The target is a DUF306 domain-containing protein from Ponticaulis sp.

Target sequence: MYRMLSLFCLSLGLAACATPEPPESTPGGDVLAVRLSMNEWVVENLMDAGIPDNAHATLTFTEDGAVSGSTGCNRYNGTWTLSGDQLVFGPIASTRRACFGALNDMEQKFLSVLQEPATLSLDQTGLLRLQSANGSIEAR

Starting binder: EFDFDEFEKIIRFFLKFFYPGYTATMRIKRDGDKLIAYVYLRNEDGDEKYMIFEWDKNRVVVYEFPR

Modelled complex:
């Protein structure tokens, strides 16, 4: 009385490989924070589009956590913190002068990007990109 | 829900940055879902400014007088 065992139930290497993803490592926040603070950043693109001719919107970051600049229409300041590549602003305080319509629209877009946490990137050409839920800012 | 101390800190941070050399007095009140601050500035030269700060939990908007 002898029956061949069919070992077919071994399937199943469905055990599956948890492919070990490398731990998600973000560039050191200290390095990015230093690089942020080395420049006055001048906005070139907002919401992946150009800005009005002769508009001048800026961001200046200090290592002690201050941010300030121009919205293109008004001046502003606030605080910033960086955790990995996640840039978070405290409440932004801005003046409320009236400007021509295109500059008002630019200001609203600029400030809306800062109201939500942003993913920060800096490419090889020195282009800074902030991407938040409300849109994007690119500055050089 | 409203943090008057935080609002005062934001106001003083703004004034220290943009209006160095001014002395400020302020009154803060709640107006519905906002905080409002009435701020009077004076410097040693006798220049005077009046400002209103409004905070809706997200942004602080600053109205300056005179402009």
């Amino acid at each position: 009385m002898y029956r061949m065992l069919s070992l077919f139930c071994l399937s199943l290497g469905l055990a599956a490989c948890a492919t070990p993803e490398p731990p998600e490592s973000t560039p050191g926040g200290d390095v990015l924070a230093v690089r942020l603070s080395m420049n006055e950043w001048v906005v070139e693109n907002l919401m992946d589009a150009g800005i009005p001719d002769n508009a001048h919107a800026t961001l200046t970051f200090t290592e002690d956590g201050a941010v300030s600049g121009s919205t293109g229409c008004n001046r502003y300041n606030g605080t910033w913190t960086l955790s990995g590549d996640q840039l978070v602003f405290g409440p932004i305080a801005s003046t409320r002068r009236a400007c021509f319509g295109a500059l008002n629209d630019m200001e609203q877009k600029f400030l809306s990007v800062l109201q939500e946490p942003a993913t920060l990137s800096l490419d090889q050409t020195g282009l800074l990109r902030l991407q938040s839920a409300n849109g994007s800012i690119e500055a050089r | 829900e409203f943090d008057f101390d935080e609002f005062e800190k934001i106001i003083r941070f703004f004034l220290k940055f943009f209006y160095p050399g001014y002395t400020a007095t302020m009154r803060i009140k709640r107006d519905g879902d906002k905080l409002i601050a009435y701020v009077y500035l004076r410097n040693e030269d006798g220049d005077e400014k009046y400002m209103i700060f409004e905070w809706d939990k997200n942004r602080v908007v600053v109205y300056e007088f005179p402009r």

Every structure and outcome here is computed rather than measured, with each effect drawn from comparing how a structure prediction model rates the interfaces.

## Round 1

What does Phe13Asn + Asp56Val do to the starting binder? The pair comes out behind in the prediction. Binder Phe13, in the first helix, covers target Ala66, Asn77 and Gly78, while the smaller, polar asparagine reaches only Ala66. Position 56 has no steady contact either way. New contacts form elsewhere, but binder Phe14 loses target Ala93, and the starting design stays the current lead.

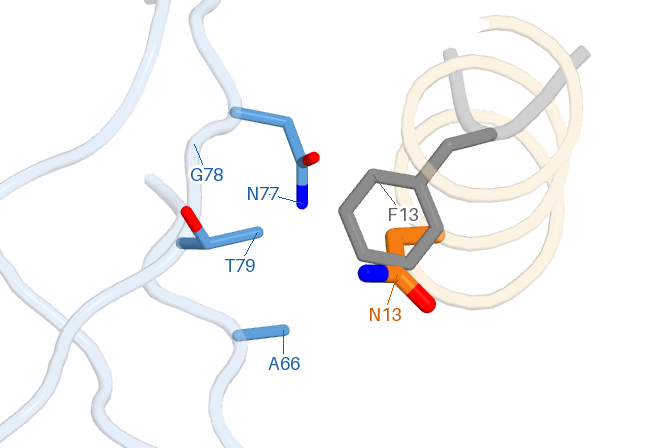
Phe13Asn near target Ala66, Asn77 and Gly78, with the old side chain gray, the new one orange and target residues blue. Throughout, dashed lines are the polar contacts of just the one model drawn; some don't hold up in repeat predictions, and the text doesn't count them.

## Round 2

How does Ile10Tyr + Asn58Glu fare? It is predicted to bind much worse, and the model cannot place it reliably. Binder Ile10 rests against target Pro91, which the binder's loop residue Asn58 only grazes. A bulky ring or a new charge may fit poorly beside that proline.

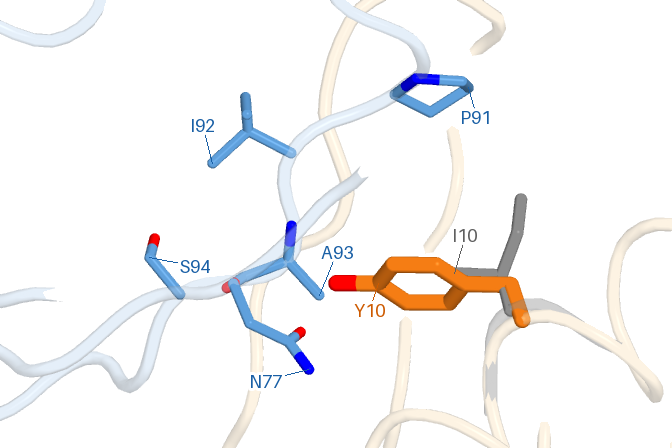
Ile10Tyr near target Pro91 and Ala93, overlaid on the earlier pose.

## Round 3

What follows from Phe18Asn + Tyr19Asp + Val60Glu + Val61His? The variant is far inferior by the score, with no dependable pose. In the current lead, Phe18 lies across target Arg75, Tyr76 and Asn77, and Tyr19 hydrogen-bonds to Arg75. On the binder's fourth strand, Val60 pairs its backbone with target Ile92 and Ser94 and touches Ala93, while Val61 meets Arg96. Polar replacements probably sacrifice this nonpolar packing.

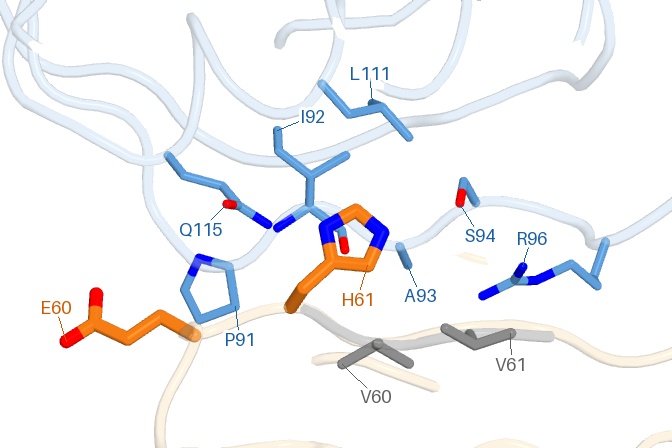
Val60Glu and Val61His near target Ala93, Ser94 and Arg96, overlaid on the earlier pose.

## Round 4

And Phe13Trp + Phe14Leu + Arg59Asn + Glu64Gln? This set is computed to be strongly unfavorable, and its placement is uncertain. It resizes two helix rings that face the target, replaces the arginine that hydrogen-bonds to target Ser94, and removes the charge that pairs with target Arg75. Any of these could be responsible.

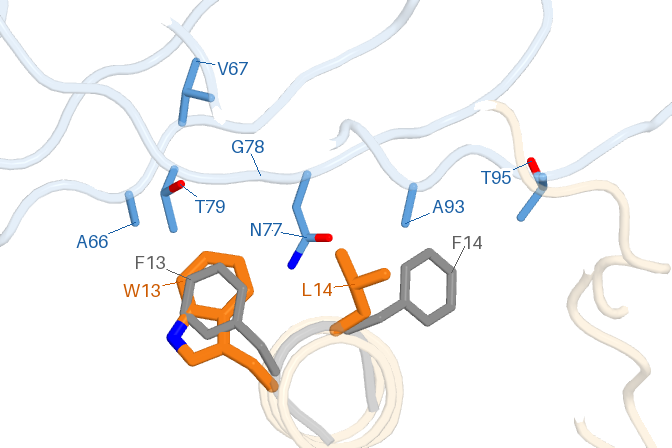
Phe13Trp and Phe14Leu near target Asn77, Gly78 and Ala93, overlaid on the earlier pose.

## Round 5

Where does Phe13Gly + Phe14Ile + Phe18Tyr + Tyr63Trp land? It falls far behind in the prediction, without a trustworthy pose. Three of the binder's contacting phenylalanines change, as does the tyrosine against target Arg96. Glycine leaves no side chain to cover target Ala66, Asn77 and Gly78, and may also loosen the helix.

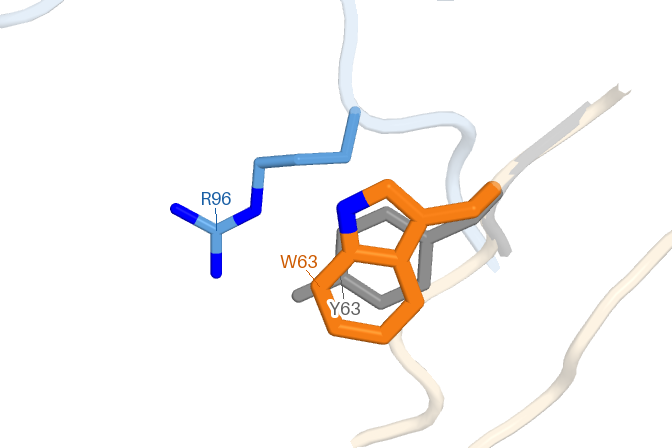
Tyr63Trp beside target Arg96, overlaid on the earlier pose.

## Round 6

What is the effect of Phe14Met + Phe17Met? The binder becomes much less likely to bind, by the model, which finds no convincing placement. Its Phe14 had touched target Ala93, and its Phe17 target Ser68. Methionine is also hydrophobic, but a flexible chain may be a poor substitute for a flat, rigid ring.

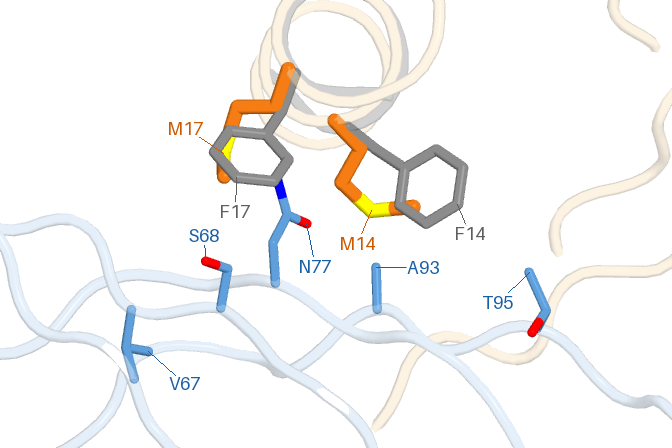
Phe14Met and Phe17Met near target Ser68 and Ala93, overlaid on the earlier pose.

## Round 7

How about Phe13Val + Phe14Tyr + Asn58Glu + Arg59Gln? Predicted binding is far worse, and the pose is unresolved. Valine is short and a weak helix former, tyrosine adds a hydroxyl to the ring facing target Ala93, and glutamine shortens the side chain that reached target Ser94 and Gln115. Their separate costs are unknown.

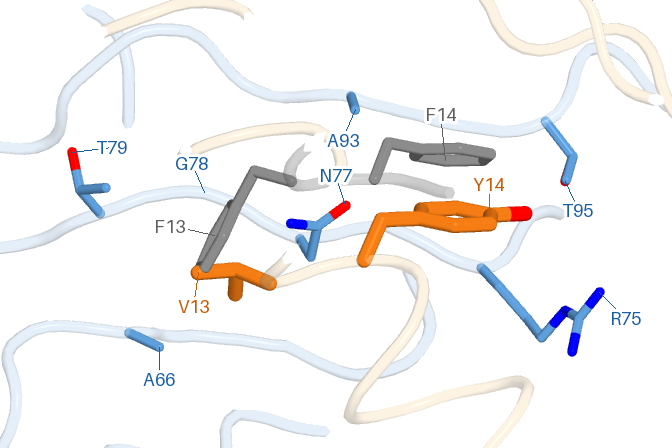
Phe13Val and Phe14Tyr near target Ala66, Asn77 and Ala93.

## Round 8

What happens with Phe18Ile + Arg59Pro + Val60Ile + Val62Ile? The result is inferior by the score, and the binder shifts position. Its Ile18 retains only target Asn77, while Pro59 touches target Ile92 and Ser94 but loses arginine's hydrogen bond. Ile60 preserves the backbone pairing, whereas Ile62 keeps its bond to target Ser94 and loses the one to Arg96. Reduced helix coverage and shorter strand pairing plausibly both contribute.

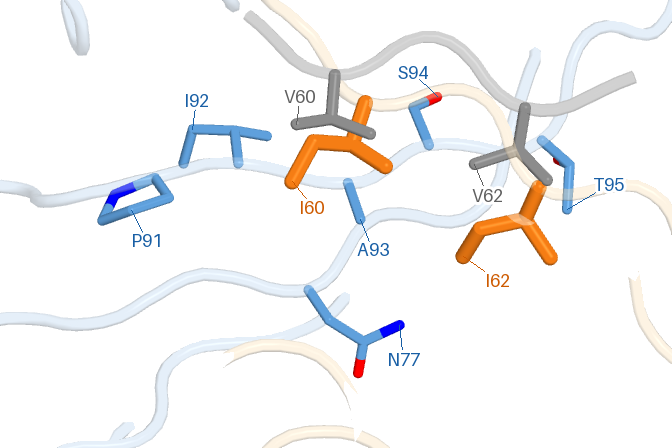
Val62Ile and Val60Ile along target Ile92, Ala93, Ser94 and Thr95.

## Round 9

What does the model make of Ile10Arg + Tyr19Lys? It computes the pair to be highly unfavorable and cannot settle on a pose. Arginine puts a charge where isoleucine met target Pro91. Lysine replaces the hydrogen-bond partner of target Arg75 with a like charge that may repel it.

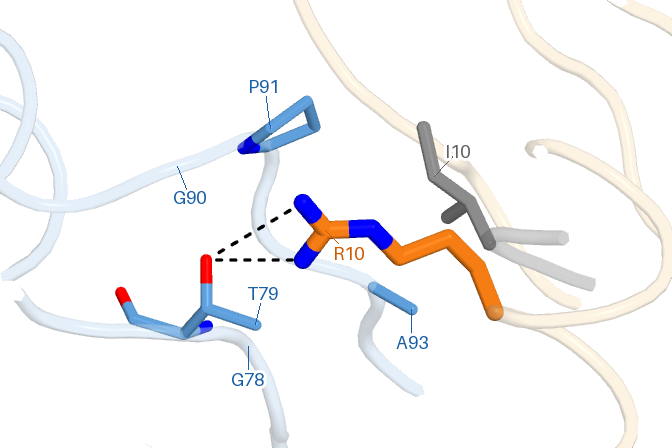
Ile10Arg near target Pro91 and Ala93.

## Round 10

How does Tyr63Trp + Glu64Arg compare with the current lead? It comes out far behind in the prediction. Binder Trp63 still lies against target Arg96, but Arg64 has no steady contact where glutamate formed a salt bridge with target Arg75. Binder Tyr19 also loses its hydrogen bond to Arg75, so the charge reversal is the likelier cause.

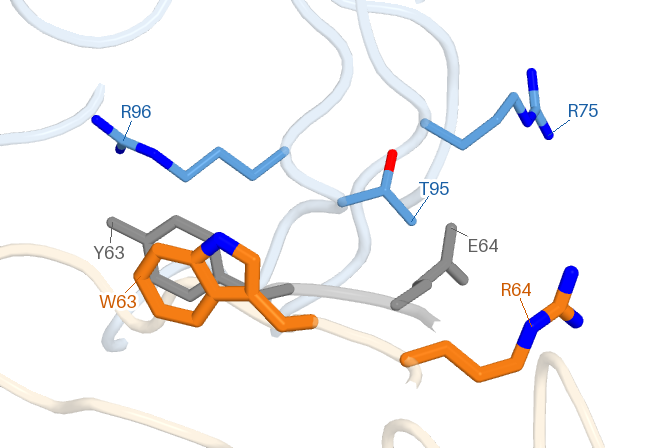
Tyr63Trp and Glu64Arg near target Arg75, Thr95 and Arg96.

## Round 11

What comes of Glu1Ser + Met26Ile? The variant is predicted to bind better and becomes the current lead. Neither binder position, one at the N-terminus and one in the first strand, steadily touches the target before or after. Contacts do not explain the gain, though isoleucine's preference for strands might help the fold.

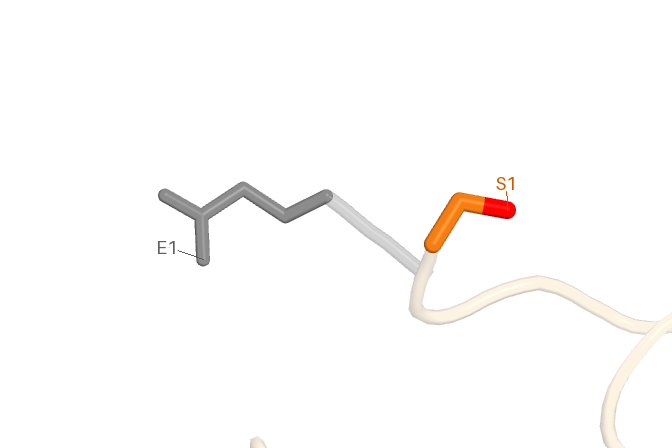
Glu1Ser, with the old binder overlaid on the new pose and no target residue close enough to draw.

## Round 12

How does the current lead respond to Phe17Glu + Val61Ser? The new version is superior by the score, and both mutations carry forward. Binder Glu17 only brushes target Ser68 and Asn77, so the old ring against Ser68 appears dispensable. Ser61 touches target Arg96 as valine did. The gain may be indirect, since binder Phe13 acquires a backbone hydrogen bond to target Asn77, and binder Asn58 pairs its backbone with target Ile92.

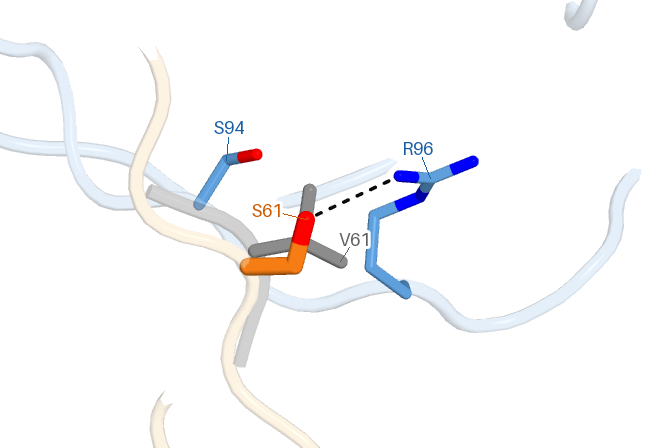
Val61Ser beside target Ser94 and Arg96.

## Round 13

What about Phe14His + Trp55Met + Arg59Tyr + Val60Leu? The model rates this much less likely to bind and gives no reliable placement. Histidine makes the ring facing target Asn77 and Ala93 more polar, and methionine replaces the ring against target Pro91. Tyrosine and leucine alter the binder strand where it hydrogen-bonds to target Ser94. No single cause can be picked out.

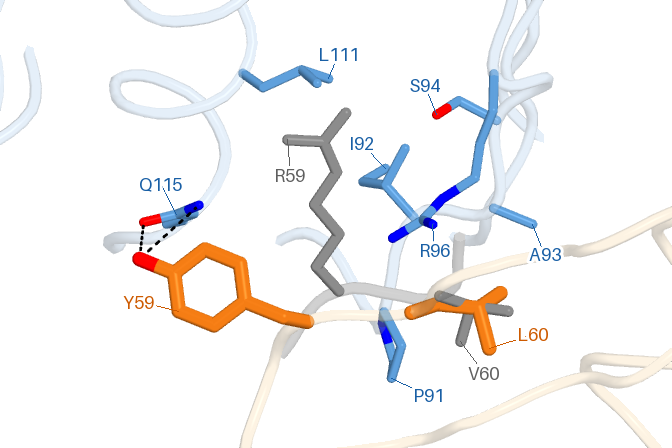
Arg59Tyr and Val60Leu near target Ala93, Ser94 and Leu111.

## Round 14

Where does Phe18Trp + Trp55Met + Val62Ala + Tyr63Trp rank? It is far inferior by the score, with its position on the target in doubt. Tryptophan may not fit where binder Phe18 lay along target Arg75 to Asn77. Alanine could still make binder Val62's backbone bonds, but it favors strands less and offers less surface to target Ser94 and Thr95.

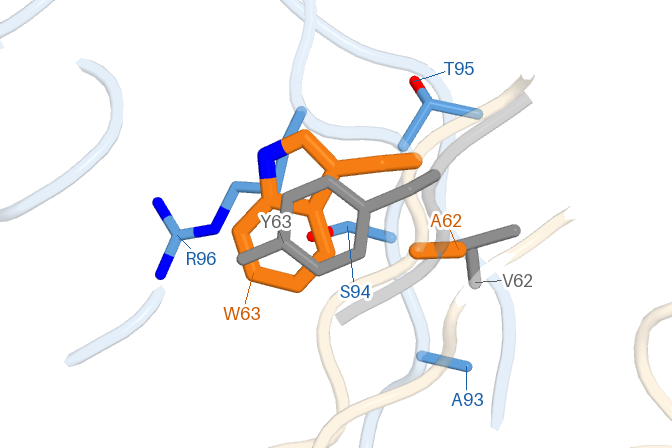
Val62Ala and Tyr63Trp along target Ser94, Thr95 and Arg96.

## Round 15

What results from Phe2Leu + Asp5Glu + Met51Ala + Trp55Glu? The combination comes out ahead in the prediction and becomes the current lead. Binder Leu2 now touches target Pro91, which Phe2 did not steadily reach, while Glu55 gives up tryptophan's contact with that proline. Positions 5 and 51 remain off the interface. Binder Phe13 adds target Thr79, though Asn58 loses its backbone bond. Leucine seems to take over tryptophan's role, but the credit belongs to the set.

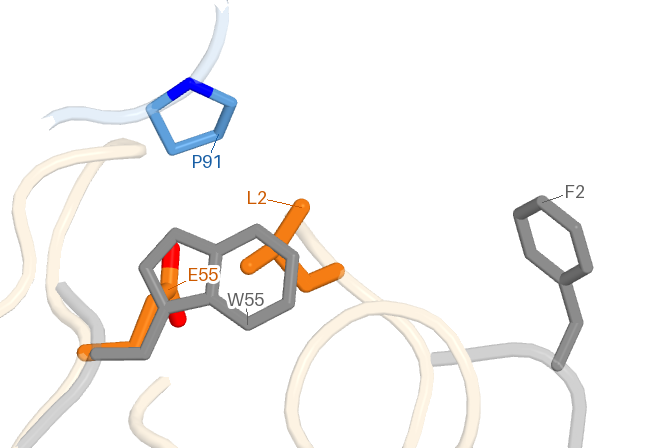
Phe2Leu and Trp55Glu around target Pro91, with the old binder overlaid on the new pose.

## Round 16

What does Leu2Phe + Phe14Leu do? Binding is predicted to be much worse, and no pose is credible. With binder Trp55 gone, restoring Phe2 may leave target Pro91 poorly covered. Leucine also removes the ring against target Asn77 and Ala93, so either mutation could be at fault.

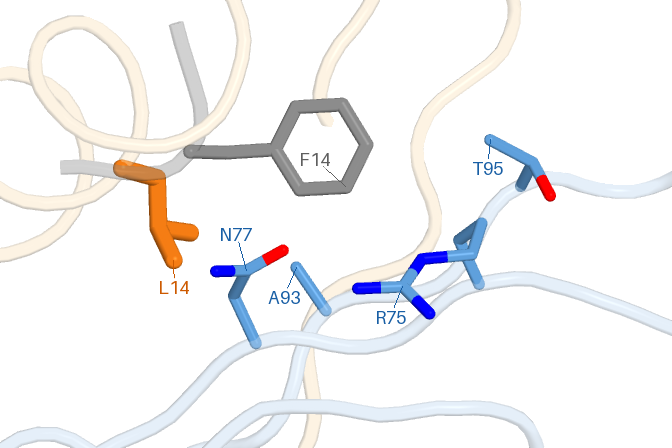
Phe14Leu near target Asn77 and Ala93.

## Round 17

How does Phe13Tyr + Phe18Val perform? The pair is computed to be strongly unfavorable. Binder Tyr13 keeps target Ala66 and Thr79 but loses Asn77 and Gly78, and Val18 makes no steady contact. The salt bridge from binder Glu64 to target Arg75 also disappears, suggesting that the two original rings help seat the rest of the interface.

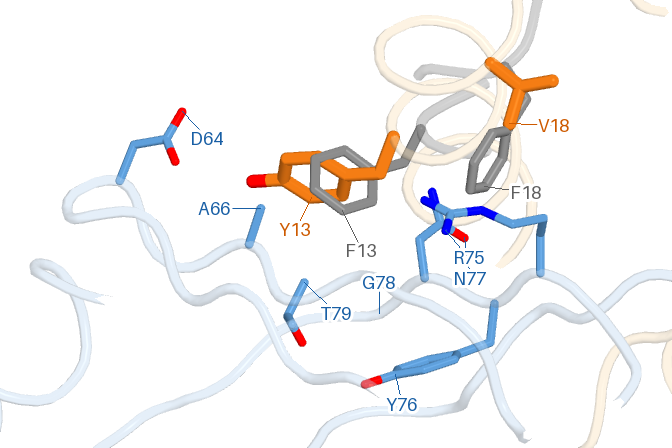
Phe13Tyr and Phe18Val near target Ala66, Arg75, Asn77 and Thr79.

## Round 18

What is the outcome of Ile10Val + Phe13Leu + Phe18Asp + Glu64Lys? It trails far behind in the prediction, in a shifted pose. Binder Val10 still meets target Pro91, but Leu13 touches only target Gly78. Asp18 forms a salt bridge with target Arg75, while Lys64 loses glutamate's, and binder Val62 loses its backbone bond to target Arg96. The relocated salt bridge apparently cannot offset these losses.

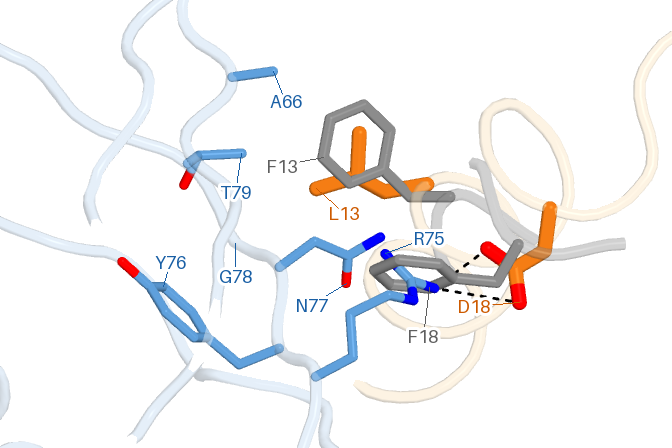
Phe13Leu and Phe18Asp near target Arg75, Asn77 and Gly78.

## What the predictions favor

The best design comes from round 15 and carries the mutations of rounds 11, 12 and 15. It is predicted to bind far better than the start, with a confidently modelled interface.

Final binder: SLDFEEFEKIIRFFLKEFYPGYTATIRIKRDGDKLIAYVYLRNEDGDEKYAIFEEDKNRVSVYEFPR

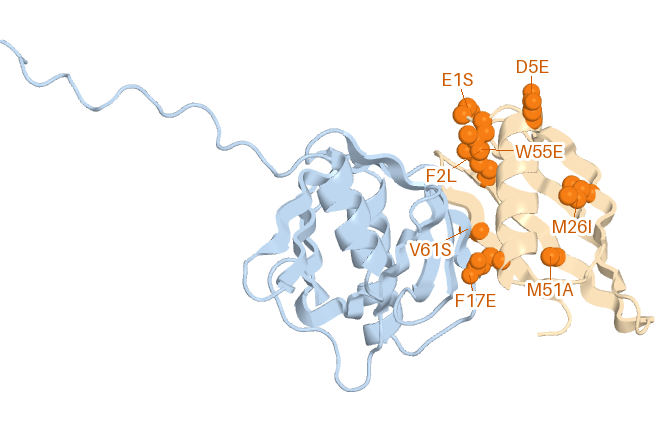
The whole final complex, with the target pale blue, the binder pale orange and side chains that differ from the start as orange spheres.

The predictions favor phenylalanine at binder positions 13, 14 and 18, covering target Ala66, Arg75 to Thr79, and Ala93. Every variant that replaced one of these rings fell behind, although always with other mutations present. Around target Pro91, they favor aliphatic side chains, Leu2 and Ile10.

They also favor a binder strand paired with target Ile92 to Arg96, with valines at positions 60 and 62 making the backbone hydrogen bonds. Alongside, binder Arg59 hydrogen-bonds to target Gln108 and Gln115, Tyr63 lies against target Arg96, and acidic Glu64 pairs with target Arg75. Binder positions 17, 55 and 61 accept polar residues in the combinations carried forward.

By these predictions, it is best to avoid changing the size or polarity of the three key rings, placing bulk or charge at position 10, disrupting the strand pairing, or putting a positive charge at position 19 or 64, near target Arg75.